Side-chain replacements in a nanobody designed against holo-[acyl-carrier-protein] synthase

The target was bacterial holo-[acyl-carrier-protein] synthase, the enzyme that attaches the phosphopantetheine arm to acyl carrier protein. The binder was a 115-residue nanobody.

Target sequence: MVGIDIVDISRIGDVVKKYGDKFLSRVFTQQELEYAGKKRRMYESLAGRFAAKEAFIKAYGKRVGWREIEIIQRGGKPSIQCRGRLYEDVSISHERAYAVAVVMIGKGE

Starting nanobody: EVQLVESGGGLVQTGDSLRLSCAASGSLARSPVRAWFRQAPGKQRELVARVIGKKYTYYADFAKVRFTISRDTAKQTVYLQMSSLRPEDTAVYYCAVELGYYDYWGQGTQVTVSS

The two are predicted to dock like this:
Amino acid sequence: MVGIDIVDISRIGDVVKKYGDKFLSRVFTQQELEYAGKKRRMYESLAGRFAAKEAFIKAYGKRVGWREIEIIQRGGKPSIQCRGRLYEDVSISHERAYAVAVVMIGKGE
Amino acid sequence: EVQLVESGGGLVQTGDSLRLSCAASGSLARSPVRAWFRQAPGKQRELVARVIGKKYTYYADFAKVRFTISRDTAKQTVYLQMSSLRPEDTAVYYCAVELGYYDYWGQGTQVTVSS
């Protein structure tokens, strides 16, 4: 199963401006916020993670909460942890205005 | 009319403390994402610390032990408390309001740490 999503980075900025802590705590885990909050370009990192969560939801095909999907970055490559499983077929890319994510989930996962 | 005003910089000795202040006015005063960046001569501007809303604070690795970012919402002012200052901390310190598609910057305040 393949999921793809594209996110307008400025829209993430608008939602954070309007809802602040409430949006961030609803969507992102504490570890994701720690990672993004330390980045030079925080909103690109948040938008990338948001796109990855959306792409995962599309590929997963089951009901799942935002914070059950955690993007993990160690050694420079993203993975997704969800409900005790690790999904490594994840790619996140960005261009100045947009972030794009692709997720592949193997059959039977 | 002035949007972001930094203050509190100066010349200090190694080991000293300083508190930087950044007052925001107008529509920028209520923005939830405020940050401190610094730029040393010949280097790129780098994140020092960021606060989001009233609850989330984040620090660059060099800053997380020695520096504290805080916000006074009544005064719409963000502070950077710097302790155990080192010559490597010498830089112009800028406060910022980060909006995602555009960032607003103050004029900067010089911090110089002598050995």
């Amino acid at each position: 199963m393949v999921g793809i999503d594209i996110v307008d980075i400025s829209r993430i900025g608008d939602v954070v401006k309007k809802y602040g802590d409430k949006f961030l705590s609803r969507v992102f885990t504490q570890q994701e916020l720690e990672y993004a909050g330390k980045k030079r370009r925080m909103y690109e990192s948040l938008a990338g993670r948001f796109a990855a969560k959306e792409a995962f939801i599309k590929a997963y095909g089951k009901r799942v909460g935002w914070r059950e999907i955690e993007i993990i970055q160690r050694g420079g490559k993203p993975s997704i942890q969800c409900r005790g499983r690790l999904y490594e077929d994840v790619s996140i890319s960005h261009e100045r205005a947009y972030a794009v994510a692709v997720v592949m989930i193997g059959k039977g996962e | 009319e002035v949007q972001l005003v930094e203050s509190g910089g100066g010349l200090v000795q190694t080991g000293d403390s300083l508190r930087l202040s950044c007052a925001a006015s107008g529509s920028l005063a209520r923005s939830p994402v405020r940050a401190w960046f610094r730029q040393a001569p010949g280097k790129q501007r780098e994140l020092v610390a960021r606060v989001i809303g009233k609850k989330y604070t984040y620090y660059a690795d060099f800053a997380k032990v020695r520096f504290t970012i805080s916000r006074d919402t009544a005064k719409q002012t963000v502070y950077l408390q710097m302790s155990s200052l080192r010559p490597e901390d010498t830089a112009v310190y800028y406060c910022a309001v980060e909006l995602g598609y555009y960032d607003y910057w103050g004029q900067g305040t010089q911090v110089t740490v002598s050995s």

The site was largely helical, taking in target residues from I9 to Y43, including a basic stretch from K38 to R41, along with R96 and A97 in a separate loop. Numbering is sequential along each chain and follows no antibody scheme. All structures and binding effects described here were predicted by computation, and none was measured.

1. The first mutant was D103E, in CDR3, where the aspartate had no steady contact with the target. It was predicted to outperform the starting design and was carried forward. The glutamate formed salt bridges with target R40 and R41 and lay against R41, as did binder E98. Since the charge was unchanged, the extra methylene probably gave the carboxylate the reach it needed.

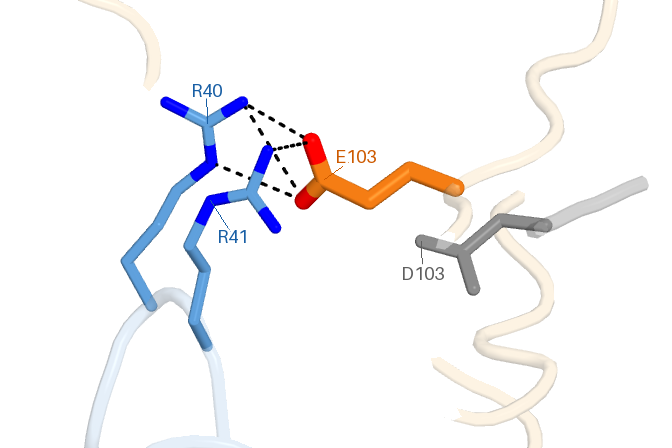
D103E beside target R40 and R41, with the old side chain in gray, the new one in orange and target residues in blue. Only one of the repeated predictions is pictured each time, with dashes for its possible hydrogen bonds; the description keeps to bonds found in a majority of the models.

2. G100A added a methyl group to a CDR3 glycine that only grazed target I9, S10, G13 and Y43. Its affinity was estimated to be lower than that of the best design so far. The alanine rested on target I9, but binder P32 and V33 lost contact with target V16 and Y43, respectively. Although other contacts appeared, even a methyl here may have shifted how the loops sat.

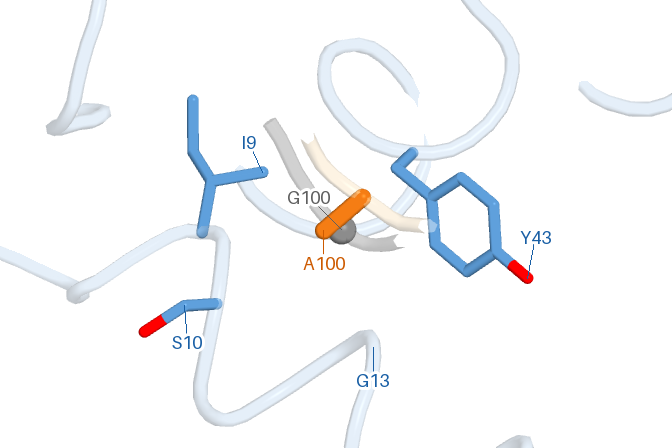
G100A with target I9, S10, G13 and Y43.

3. Y102N and E103F came together in CDR3. The tyrosine had brushed target S10, while the glutamate paired with R40 and R41. This mutant was predicted to leave binding about unchanged and was not adopted. N102 made only glancing contact with target R41, and the salt bridges disappeared, but binder F103 and Y101 both leaned on that arginine. Aromatic rings often sit well against arginine, which may have offset the lost charge pairs.

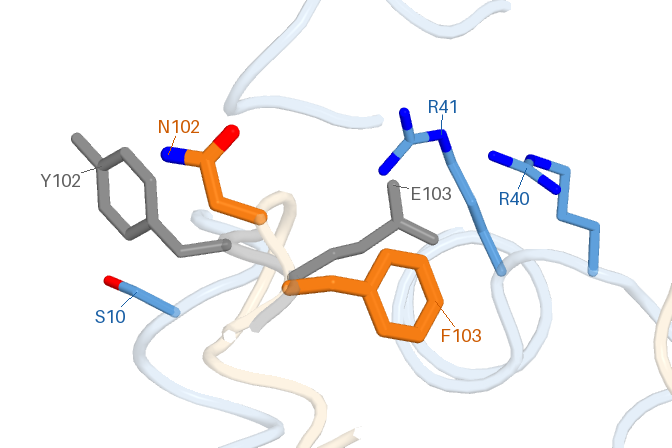
Y102N and E103F with target S10, R40 and R41.

4. Y58F was combined with G100S. The CDR2 tyrosine lay across target L33, E34 and G37, and the glycine sat lightly against I9, S10, G13 and Y43. The predicted outcome was a loss of affinity. F58 kept the same partners and S100 contacted target S10, while binder Y101 lost its backbone hydrogen bond to S10. Given G100A, the serine was a reasonable suspect, though this mutant did not separate the two replacements.

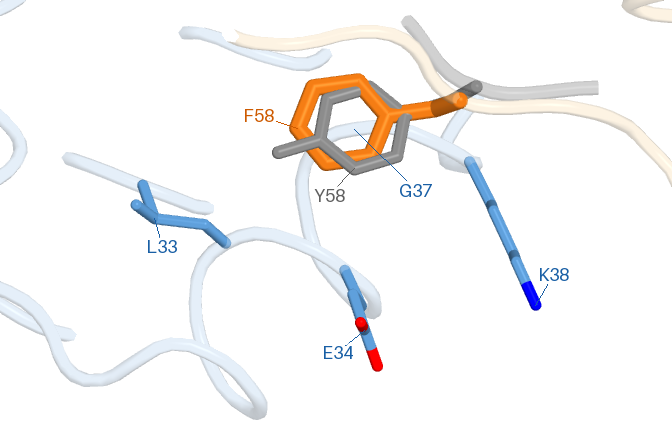
Y58F with target L33, E34, G37 and K38.

5. V33I enlarged a CDR1 valine that rested against target M42 and Y43. The mutant was predicted to underperform the best design so far. Isoleucine touched the same two residues and nothing changed elsewhere, so the contacts did not explain the result. There may simply have been little room for another carbon.

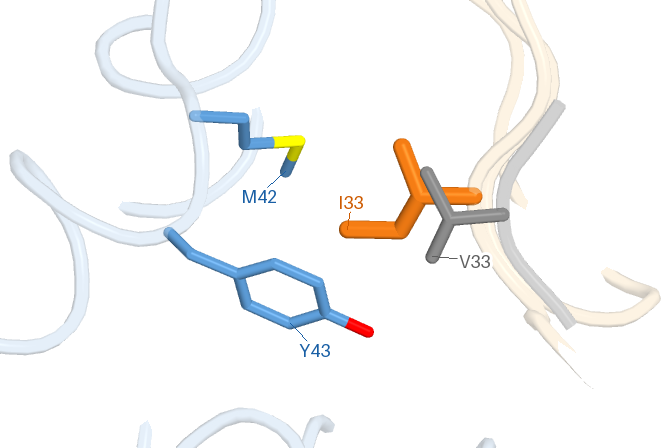
V33I with target M42 and Y43.

6. Y101T replaced a CDR3 tyrosine that contacted target I9, R96 and A97 and hydrogen-bonded through its backbone to S10 and R41. Estimated affinity fell below that of the best design so far. Threonine retained target I9 and the bond to R41, but lost R96, A97 and the bond to S10. It was probably too short to span the surface that the ring had covered.

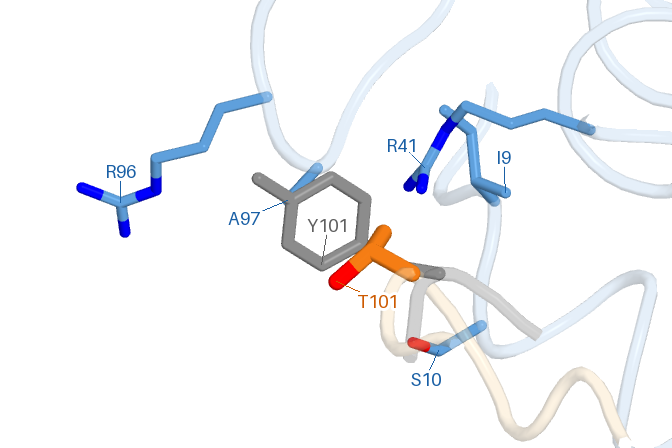
Y101T with target I9, S10, R41, R96 and A97.

7. R30W and R50F exchanged two binder arginines for aromatics. R30, in CDR1, sat near the like charge of target K17. R50, in CDR2, hydrogen-bonded to the target backbone at G37, K39 and R40 and lay against M42. The pair was predicted to weaken binding greatly, and the nanobody could not be placed reliably enough to assign new contacts. Phenylalanine cannot donate those hydrogen bonds, which was a plausible cause, but the bulky tryptophan may also have contributed.

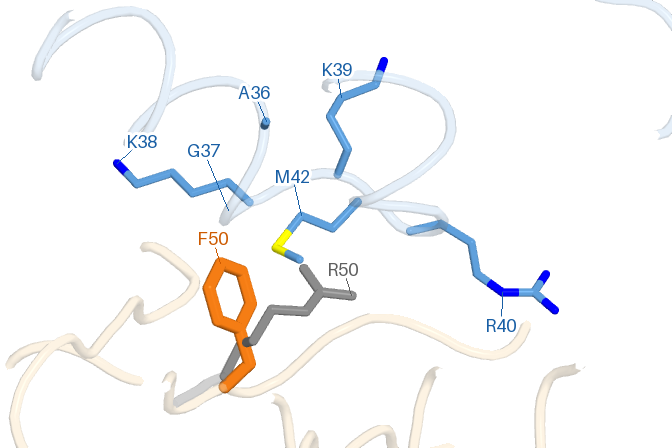
R50F, laid onto the earlier design's pose, with target A36 through R40 and M42.

8. Y56N put a small amide in place of a CDR2 tyrosine that lay against target D21 and L33. The prediction was a loss of affinity. Asparagine made a hydrogen bond to target D21 but no longer reached L33. The new polar contact, which would have to compete with water, apparently did not make up for the ring's packing.

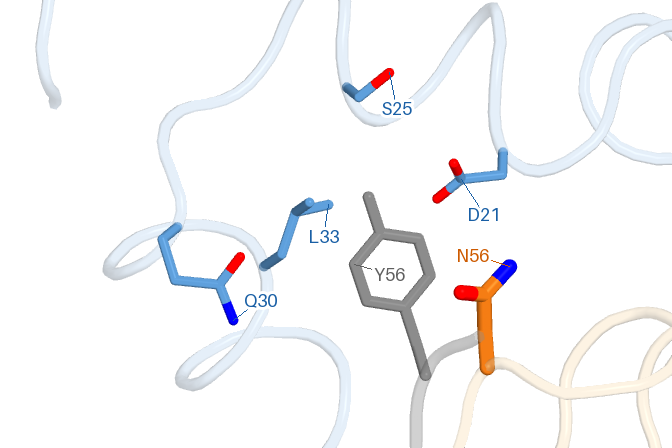
Y56N with target D21, S25, Q30 and L33.

9. Y56E introduced an acid at the same position, where tyrosine spanned target D21 and L33. In the calculations it fell short of the best design so far. The glutamate merely skimmed target Q30 and kept neither original contact. Repulsion from target D21 may have played a part, but loss of the ring was the explanation common to this mutant and Y56N.

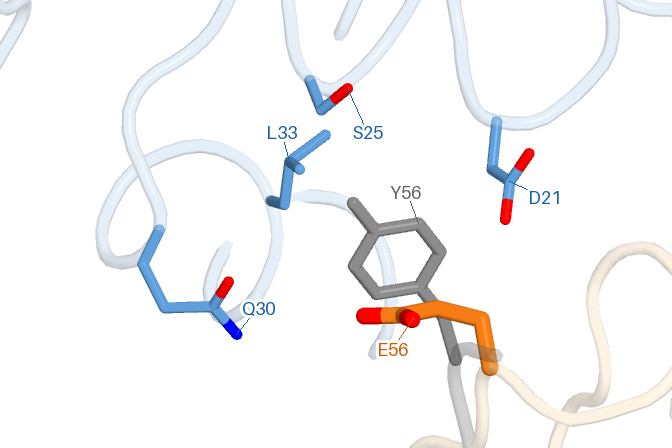
Y56E with target D21, S25, Q30 and L33.

10. Y101I was paired with E103D, a return to the starting aspartate. The tyrosine had covered target I9, R96 and A97, and the glutamate had engaged both R40 and R41. Affinity was estimated to be far lower than that of the best design so far. Isoleucine kept those packing partners but lost the backbone hydrogen bond to target S10, and aspartate paired only with R40. The shorter acid likely accounted for some of the drop, in line with the first mutant, while the isoleucine's share was not isolated.

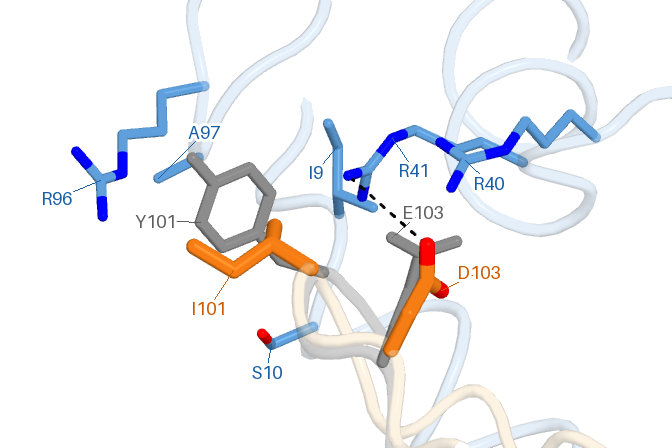
Y101I and E103D with target I9, S10, R40, R41, R96 and A97.

11. I52H changed a CDR2 isoleucine whose steady partner was target M42. It was predicted to leave binding roughly as it was, so isoleucine stayed. Histidine hydrogen-bonded to target D21 and Y43 and nestled against L24, M42 and Y43. Meanwhile, binder P32 lost target V16 and K17, and binder V33 lost M42. The gains in CDR2 seem to have been cancelled by the losses in CDR1.

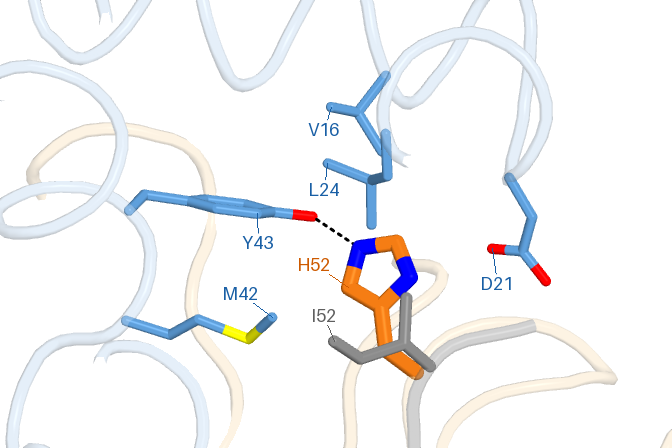
I52H with target V16, D21, L24, M42 and Y43.

12. I52L and G53L placed adjacent leucines in CDR2, where the isoleucine had contacted target M42 and the glycine had scarcely reached D21. The predicted outcome was a gain of affinity, and both were carried forward with D103E. L52 lay against target L24 and M42, and L53 covered G20 and D21. Target D21 also gained a salt bridge from binder K55 and a hydrogen bond from binder Y56. A closer fit of the whole loop probably helped, though neither leucine could be credited alone.

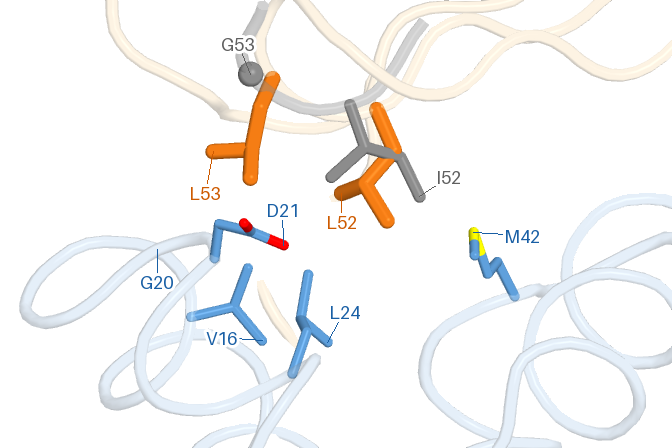
I52L and G53L with target V16, G20, D21, L24 and M42.

13. Y58F was now made alone, removing the hydroxyl from a ring that contacted target L33, E34, G37 and M42. The mutant was predicted to outperform the best design so far and took its place. F58 kept all but target M42, which binder V33 regained, and framework residue D61 formed a salt bridge with target K38. The less polar ring may have settled better against the helix. This also strengthened the suspicion against G100S in the fourth mutant, although the backgrounds differed.

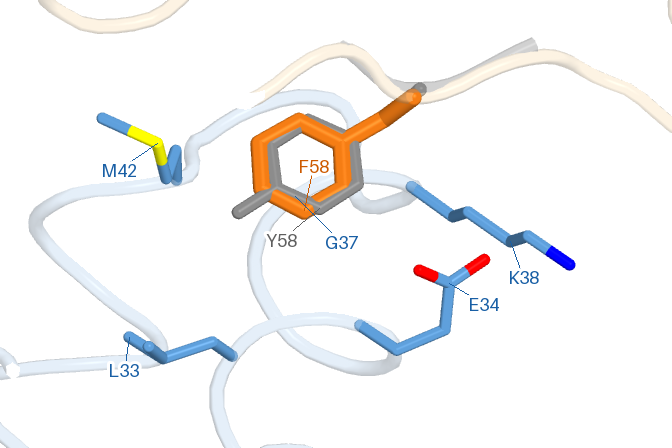
Y58F with target L33, E34, G37, K38 and M42.

14. Y56T and F58L replaced two CDR2 aromatics. Y56 had hydrogen-bonded to target D21 and covered D21, L24 and L33, while F58 lay on L33, E34 and G37. Estimated affinity was far below that of the best design so far. Threonine hardly reached target D21, leucine kept only E34 and G37, and binder L52 lost L24. Neither new side chain touched target L33, so uncovering this hydrophobic patch was the likely cost.

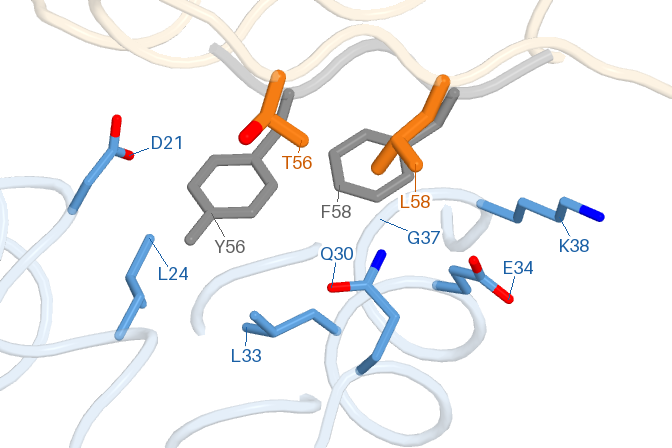
Y56T and F58L with target D21, L24, L33, E34, G37 and nearby residues.

15. F58Y restored the hydroxyl to the ring lying on target L33, E34 and G37, and Y101R replaced the tyrosine against target I9, R96 and A97. Together they were predicted to weaken binding. Y58 again touched target M42 while binder V33 lost it. R101 kept target I9, A97 and the backbone bond to S10, but lost R96 and the bond to R41. Undoing Y58F probably hurt, and a positive charge near target arginines may have added to that.

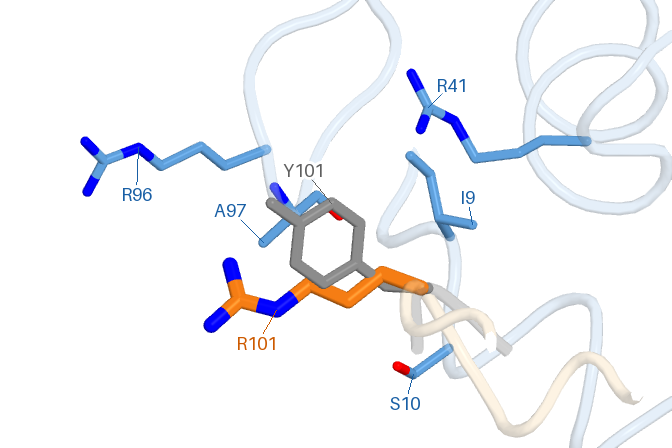
Y101R with target I9, S10, R41, R96 and A97.

16. R50Q shortened and neutralized the CDR2 arginine that bonded to the target backbone at G37, K39 and R40 and rested on M42. The predicted result was a loss of affinity. Glutamine retained only the bond to target G37. Arginine's length and multiple hydrogen-bond donors probably let it engage this stretch of backbone in a way an amide could not.

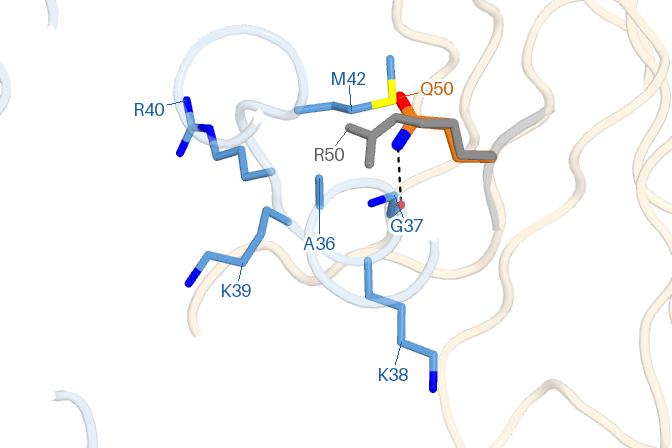
R50Q with target A36 through R40 and M42.

The best design overall was the thirteenth mutant, carrying I52L, G53L, Y58F and D103E. It was predicted to bind far better than the starting nanobody, and its interface was modelled with confidence.

Final nanobody: EVQLVESGGGLVQTGDSLRLSCAASGSLARSPVRAWFRQAPGKQRELVARVLLKKYTFYADFAKVRFTISRDTAKQTVYLQMSSLRPEDTAVYYCAVELGYYEYWGQGTQVTVSS

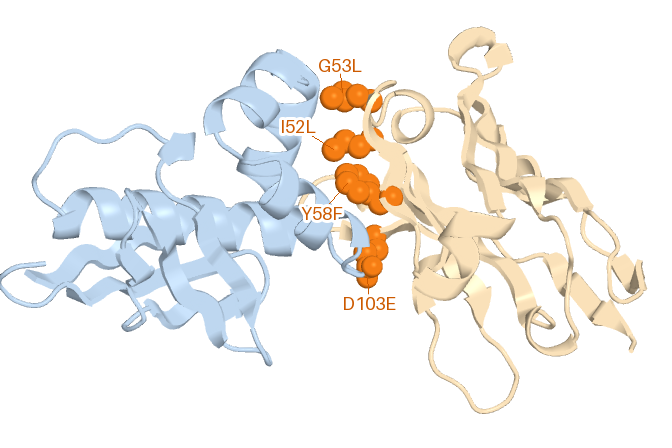
The whole final complex, with the target in pale blue, the binder in pale orange and the side chains that differ from the start as orange spheres.

For this target, the predictions favored hydrophobic cover from CDR2 over the helices bearing target L24, L33 and M42. That meant leucines at binder positions 52 and 53, tested as a pair, tyrosine at 56 and phenylalanine at 58, with binder K55 and Y56 supplying polar partners for target D21. At the target's basic stretch, they favored arginine at binder position 50 to bond with the backbone, and glutamate over aspartate at 103 to reach both R40 and R41. Phenylalanine at 103 did about as well when accompanied by Y102N, so an acid was not the only option.

Elsewhere in the binder, the predictions favored keeping valine at 33, glycine at 100 and tyrosine at 101. They argued against adding bulk at 33 or 100, trading the rings at 56 or 101 for smaller polar side chains, and giving up the arginine at 50. Extra contacts at one position were no guarantee of a predicted gain when a neighboring loop lost its own.